# Substitutions in a minibinder against a helix-turn-helix regulator

The target was a helix-turn-helix transcriptional regulator from Eubacteriales.

Target sequence: MADLYEFSAALRETVQSARVAHGYTQDEVGEYVGKAGKSISNIERGIANPEFKTVYKLIRLLEIDANKVFYPEQTSDGSTVDQFKRLLAGCTDEELEMLLDVSRDILAHTRKRNEVDAVALV

Starting binder sequence: SAEEIIRRMLEVLERIEERSRELMDEIEEIFEEMEEDEDEDEDEADERVMAVLQVYQRERGQLYDELDRLLEELIRALQ

Predicted starting complex, target first:
Amino acid sequence: MADLYEFSAALRETVQSARVAHGYTQDEVGEYVGKAGKSISNIERGIANPEFKTVYKLIRLLEIDANKVFYPEQTSDGSTVDQFKRLLAGCTDEELEMLLDVSRDILAHTRKRNEVDAVALV
Amino acid sequence: SAEEIIRRMLEVLERIEERSRELMDEIEEIFEEMEEDEDEDEDEADERVMAVLQVYQRERGQLYDELDRLLEELIRALQ
């Protein structure tokens, strides 16, 4: 079967962390996606490149950020968070406090609707 | 103002998250439409998923380009 997409690198860093955060074993994840626990181990090690259906089920089960899996080019060196962090590194302490206050206000308003974890630029 | 630029950047980040949720819904619909056709439709489903992914990747690239422009504006506003 030809490899139409390469997911192994993106899944290597995300699947294990998300699985452990949910308290699932590799066997439990495997049961949900229709694979052996060894297959989950190989995905977590970056050895396997699973088919789209398996990737979709993993994202749904483990609540993985689909952006990290399906658009990895932007996350390797220049993530938006890293770009914003470089911007903030040039600010004085006073500028940082002001930016953080404004950012916290904006995020508090947004999070009220979305029930989000701290995906903030902080 | 720097505050306005940061607000716009946060809006673009929210749009990126929303687009990823839309992508997952589109992929789910493709697989649901194929429930009755077990063997030969998997290649067609993969082709449909690839087409949706290509649109998604293009649109996300445009959103990141906008973030880059906003970042440059923010740098100028702070300097």

Every structure, and every gain, loss or tie in binding, was computed rather than measured.

## Step 1: Ile27→Met

Ile27, in the binder's first helix, had no assignable partners because the starting design could not be placed reliably on the target. With Ile27→Met, the binder was predicted to bind more tightly, and this variant became the template, the design on which further substitutions were made.

Met27 lay against target Tyr56 and Phe70. Its flexible, unbranched side chain probably fitted these rings better than isoleucine, which branches near the backbone.

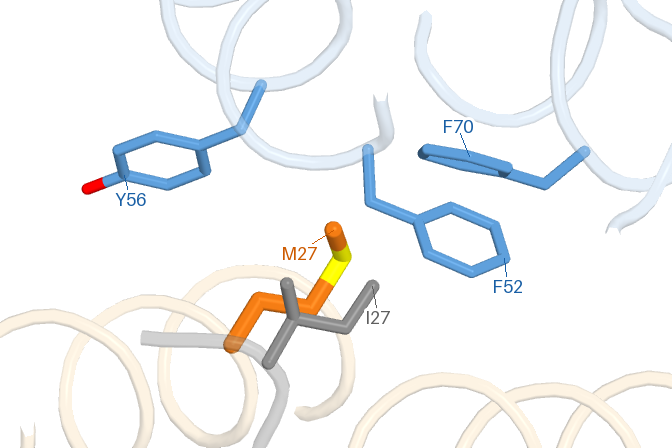
Ile27→Met near target Phe52, Tyr56 and Phe70, with the old side chain gray, the new one orange and target residues blue. Each close-up shows one of several predicted models, with close polar atoms joined by dashes; some don't hold up in repeat predictions, and the text doesn't count them.

## Step 2: Glu3→Arg + Arg60→Gln

Binder Glu3, in the first helix, had no lasting partner. Binder Arg60, in the second, touched target Asn67 and Tyr71 and hydrogen-bonded to the former. Computed binding for the double variant showed a large gain, and both substitutions entered the template.

Arg3 formed salt bridges with target Asp93 and Glu97. Gln60 kept the hydrogen bond and the Tyr71 contact, while binder Tyr64 reached target Gln74. Charge pairing or a neater fit at position 60 could have helped, but neither substitution was tested alone.

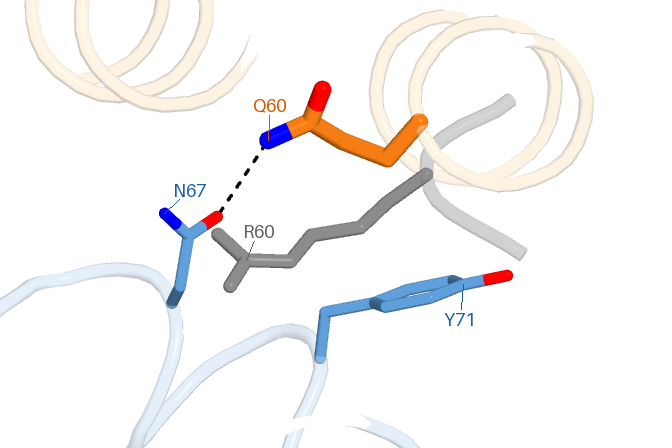
Arg60→Gln beside target Asn67 and Tyr71.

## Step 3: Glu14→Gln

Glu14, in the binder's first helix, made no consistent target contact. All told, the variant was predicted to bind no differently, and the template stood. Gln14 also lacked a partner, so the charge here apparently mattered little.

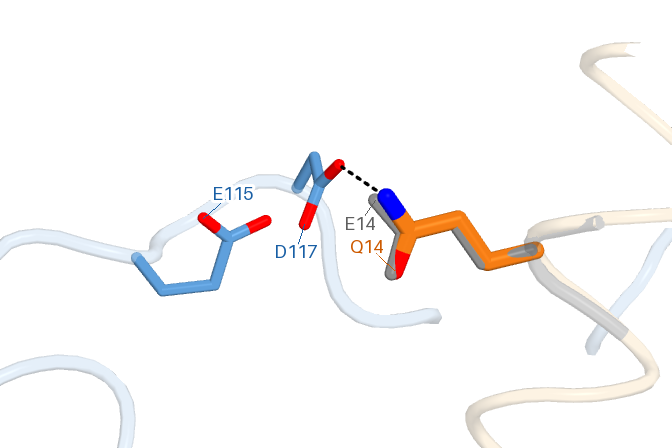
Glu14→Gln with target Glu115 and Asp117, the old binder overlaid on the new pose.

## Step 4: Met27→Lys

Binder Met27 rested on target Tyr56 and Phe70. Were Met27→Lys adopted, the model indicated, the target would be held far more weakly, so methionine stayed.

The variant had no dependable placement on the target. Lysine is also long and flexible, but burying its charged tip against an aromatic patch was probably too costly.

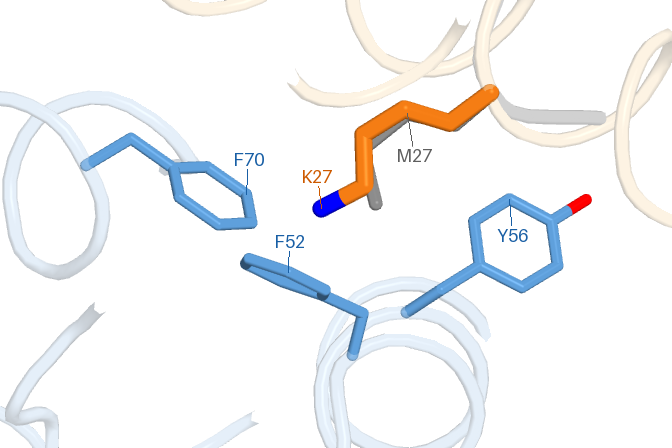
Met27→Lys overlaid on the earlier pose, near target Phe52, Tyr56 and Phe70.

## Step 5: Tyr64→Phe

Tyr64, in the binder's second helix, leaned on target Tyr71 and Gln74. With Tyr64→Phe, predicted binding held steady, and the template was unchanged. Phe64 kept both partners, suggesting that the hydroxyl was dispensable.

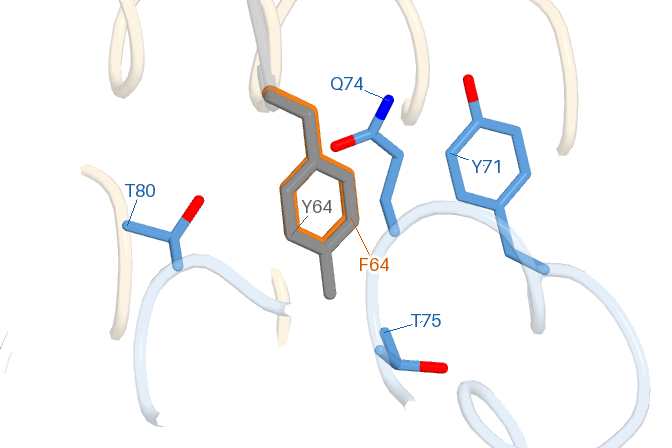
Tyr64→Phe near target Tyr71, Gln74, Thr75 and Thr80, the old binder overlaid on the new pose.

## Step 6: Met24→Leu

Met24, in the binder's first helix, nestled among target Tyr56, Ile59, Arg60 and Ala66. With Met24→Leu, the modelled binder held the target just as firmly, and methionine was retained.

Leu24 met the same residues, and binder Leu71 picked up target Val81. The site seemed to accept either medium-sized hydrophobic side chain.

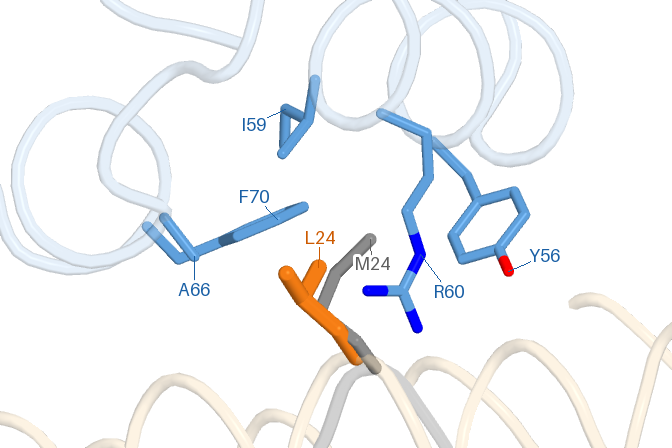
Met24→Leu among target Tyr56, Ile59, Arg60, Ala66 and Phe70.

## Step 7: Met9→Gln + Phe31→Trp

In the binder's first helix, Met9 grazed target Phe84, and Phe31 sat against target Phe52, Lys53 and Tyr56. As for this pair, it was predicted to loosen binding and was dropped.

Gln9 had no stable contact, while Trp31 kept the old partners. Binder Glu28 gained a hydrogen bond to target Tyr56, and binder Leu78 reached target Leu87. Lost hydrophobic contact at 9 or crowding at 31 might have outweighed these additions, but the two effects could not be separated.

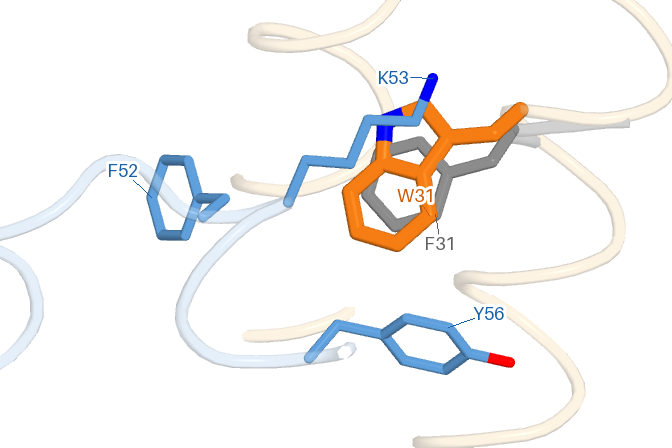
Phe31→Trp beside target Phe52, Lys53 and Tyr56, the old binder overlaid on the new pose.

## Step 8: Glu72→Ala

Glu72, in the binder's second helix, had no regular target partner. Computed binding for the variant was on a par with the template, which was kept.

Ala72 likewise stayed out of the interface, the likely reason for the tie. Binder Met9 and Leu13 settled against target Phe84 without evident benefit.

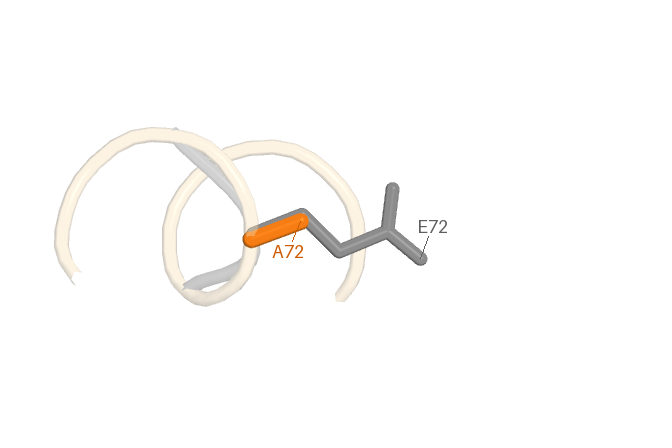
Glu72→Ala, the old binder overlaid on the new pose, with no target residue near enough to draw.

## Step 9: Ala2→Leu

Ala2, at the start of the binder's first helix, touched target Leu100. Overall, the variant was expected to bind much like the template and was not carried forward. Leu2 kept no steady contact, which suggested that the original one contributed little.

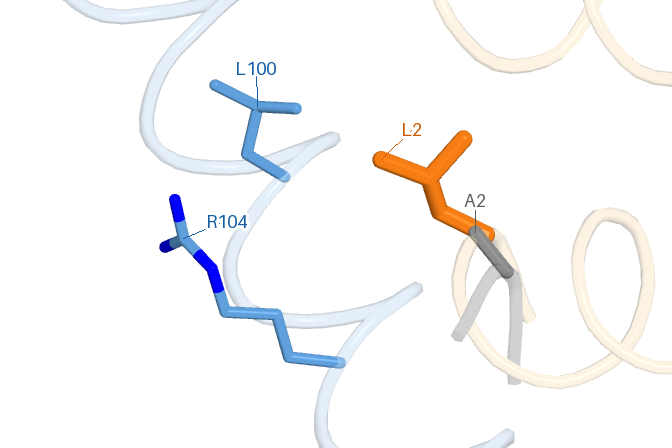
Ala2→Leu near target Leu100 and Arg104.

## Step 10: Leu74→Val

Leu74, in the binder's second helix, only brushed target Phe84 and Leu100. If Leu74→Val were adopted, the target was predicted to be held about equally tightly, so leucine remained. The shorter valine lost these marginal contacts, which were presumably worth little.

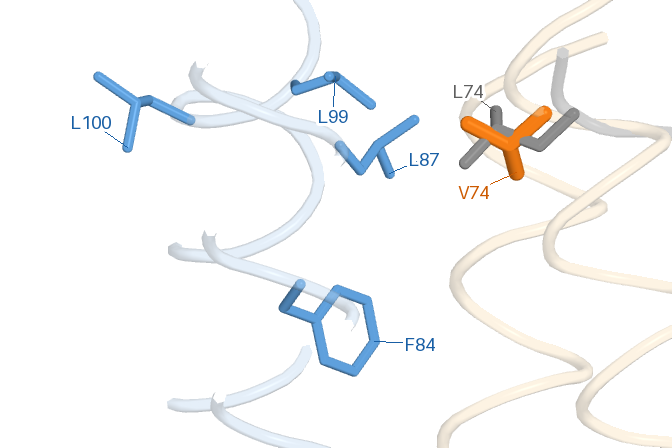
Leu74→Val near target Phe84, Leu87, Leu99 and Leu100.

## Step 11: Leu23→Trp

Leu23, in the binder's first helix, lay against target Phe70. With Leu23→Trp, predicted binding weakened, and the substitution was discarded.

Trp23 still reached Phe70, but binder Tyr56 lost contact with target Tyr71. The bulky indole may have disturbed neighboring packing without adding a partner of its own.

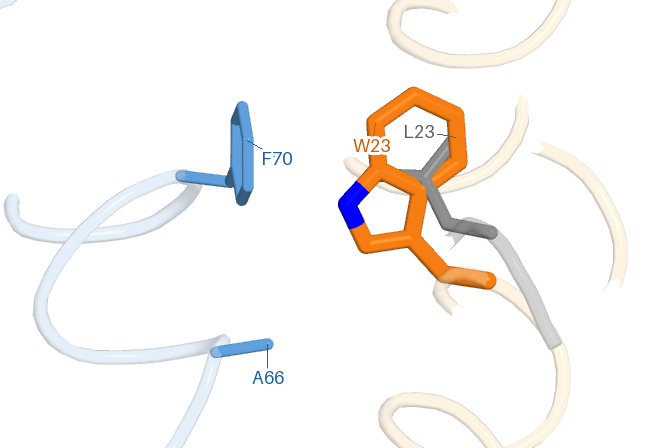
Leu23→Trp beside target Ala66 and Phe70.

## Step 12: Ile6→Tyr + Ala77→Lys

Ile6, in the binder's first helix, contacted target Leu88, Leu96 and Leu100, while Ala77, in the second, skimmed target Arg104. With both substitutions, the modelled binder held the target about as firmly, and neither was kept.

Tyr6 instead met target Phe84, Leu99 and Val102 and hydrogen-bonded to Ser103. Lys77 had no persistent partner. One set of contacts may simply have replaced another, though opposing effects could also have cancelled.

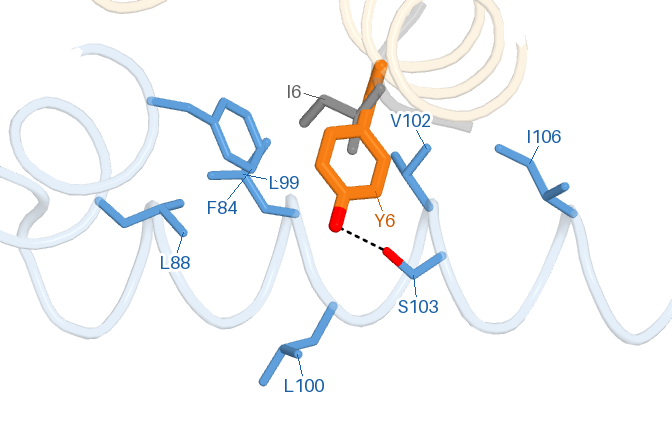
Ile6→Tyr among target Phe84, Leu88, Leu99, Leu100, Val102 and Ser103.

## Step 13: Ser20→Tyr

Ser20, in the binder's first helix, lightly touched target Ala66 and Asn67. In the case of Ser20→Tyr, the binder was predicted to bind far more loosely, and serine stayed.

Tyr20 pressed against target Asp65, Ala66 and Asn67 and hydrogen-bonded to the Ala66 backbone. However, binder Leu23 lost target Phe70, and binder Met24 lost target Ile59 and Ala66. The ring probably acted as a wedge, gaining local contacts at the expense of more valuable hydrophobic ones.

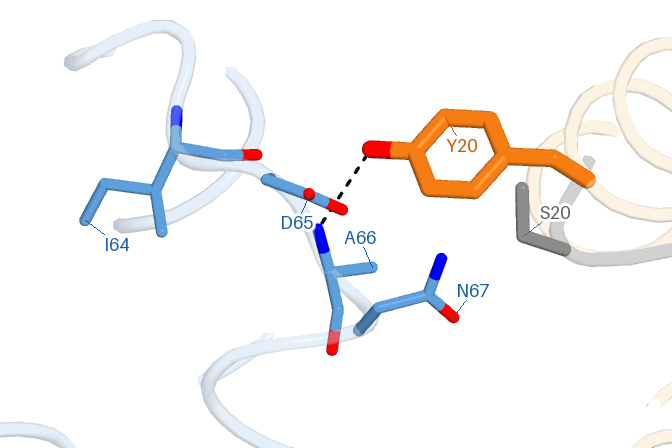
Ser20→Tyr beside target Ile64, Asp65, Ala66 and Asn67.

## Step 14: Glu35→Asp

Glu35, in the binder's first helix, formed a salt bridge with target Lys53. The variant's computed binding came out level with that of the template, which was left unchanged. Asp35 preserved the bridge, perhaps because the flexible lysine could accommodate a shorter acid.

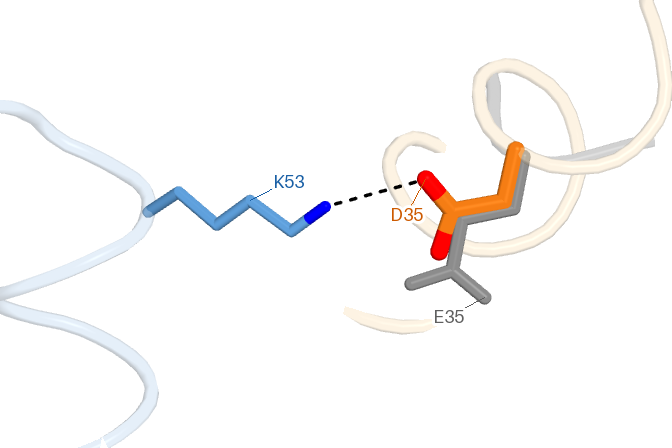
Glu35→Asp beside target Lys53, the old binder overlaid on the new pose.

## Step 15: Gln57→Arg

Gln57, in the binder's second helix, touched target Tyr71 and hydrogen-bonded to target Tyr5 and the Phe70 backbone. All told, the variant was predicted to bind more strongly, and it became the template.

Arg57 gave up the Tyr5 bond, kept the other contacts and added a salt bridge with target Glu73. Binder Met9 also settled onto target Phe84. The new charge pair was the likeliest cause, since arginine could reach the acid while still bonding to the backbone.

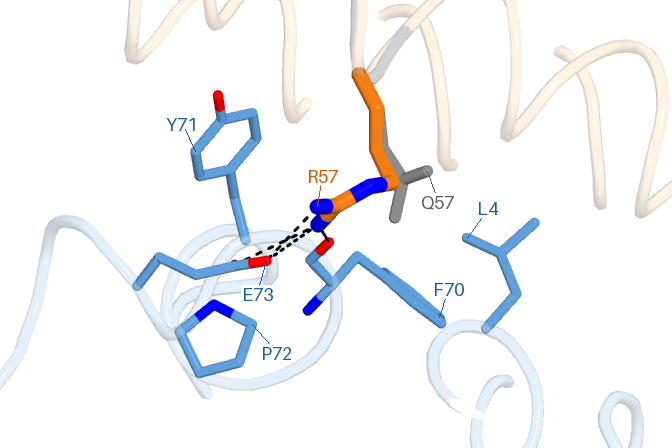
Gln57→Arg near target Phe70, Tyr71, Pro72 and Glu73, the old binder overlaid on the new pose.

## Step 16: Arg3→Met + Ile16→Glu

In the binder's first helix, Arg3 no longer had a steady partner, and Ile16 just grazed target Asn67. Were both substitutions adopted, the predicted hold on the target would be about the same, so the template stood.

The pose shifted. Met3 met target Leu96, Glu97 and Leu100, while Glu16 hydrogen-bonded to target Asn67 and formed a salt bridge with Lys85. Binder Ala2 reached target Leu100, binder Tyr64 reached target Thr75 and Val81, and binder Glu17 left the like-charged target Asp65. These apparently favorable contacts did not explain the tie.

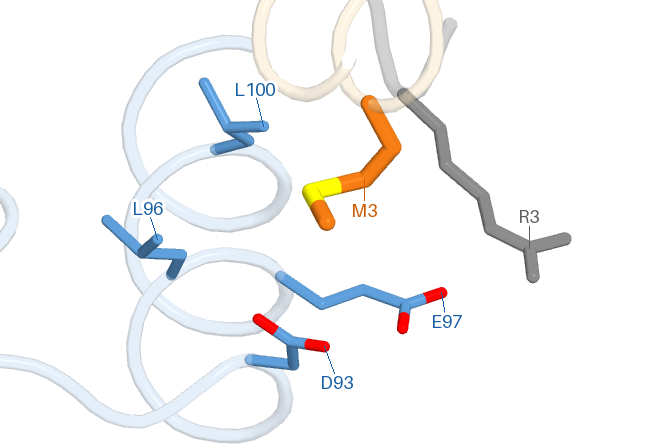
Arg3→Met near target Asp93, Leu96, Glu97 and Leu100, the old binder overlaid on the new pose.

## The resulting design

The best design carried Glu3→Arg + Ile27→Met + Gln57→Arg + Arg60→Gln. It had a confidently modelled interface and was predicted to bind far better than the start.

Final binder sequence: SAREIIRRMLEVLERIEERSRELMDEMEEIFEEMEEDEDEDEDEADERVMAVLQVYRREQGQLYDELDRLLEELIRALQ

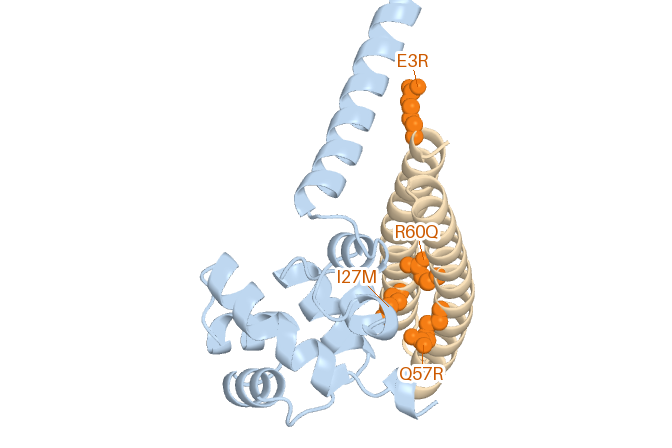
The final complex, with the target pale blue, the binder pale orange and side chains differing from the start as orange spheres.

## What this target wants from a binder

The predictions favored hydrophobic cover for target Phe52, Tyr56, Ile59 and Phe70, supplied by binder Leu23, Met24, Met27 and Phe31, with Val49, Met50 and Leu53 from the second helix. Methionine suited position 27, and leucine served equally at 24.

Along target Asn67 to Gln74, the favored design offered rings and hydrogen bonds: binder Tyr56, Gln60, either tyrosine or phenylalanine at 64, and Arg57 facing target Glu73. Acids at binder positions 25 and 28 paired with target Arg60, and either acid at 35 paired with target Lys53. Binder positions 2, 14, 72 and 74 tolerated the substitutions tried.

The predictions disfavored lysine at binder position 27, bulky rings at 20 and 23, and Gln9 combined with Trp31. Extra contacts alone did not ensure a predicted gain, least of all when they displaced existing hydrophobic packing.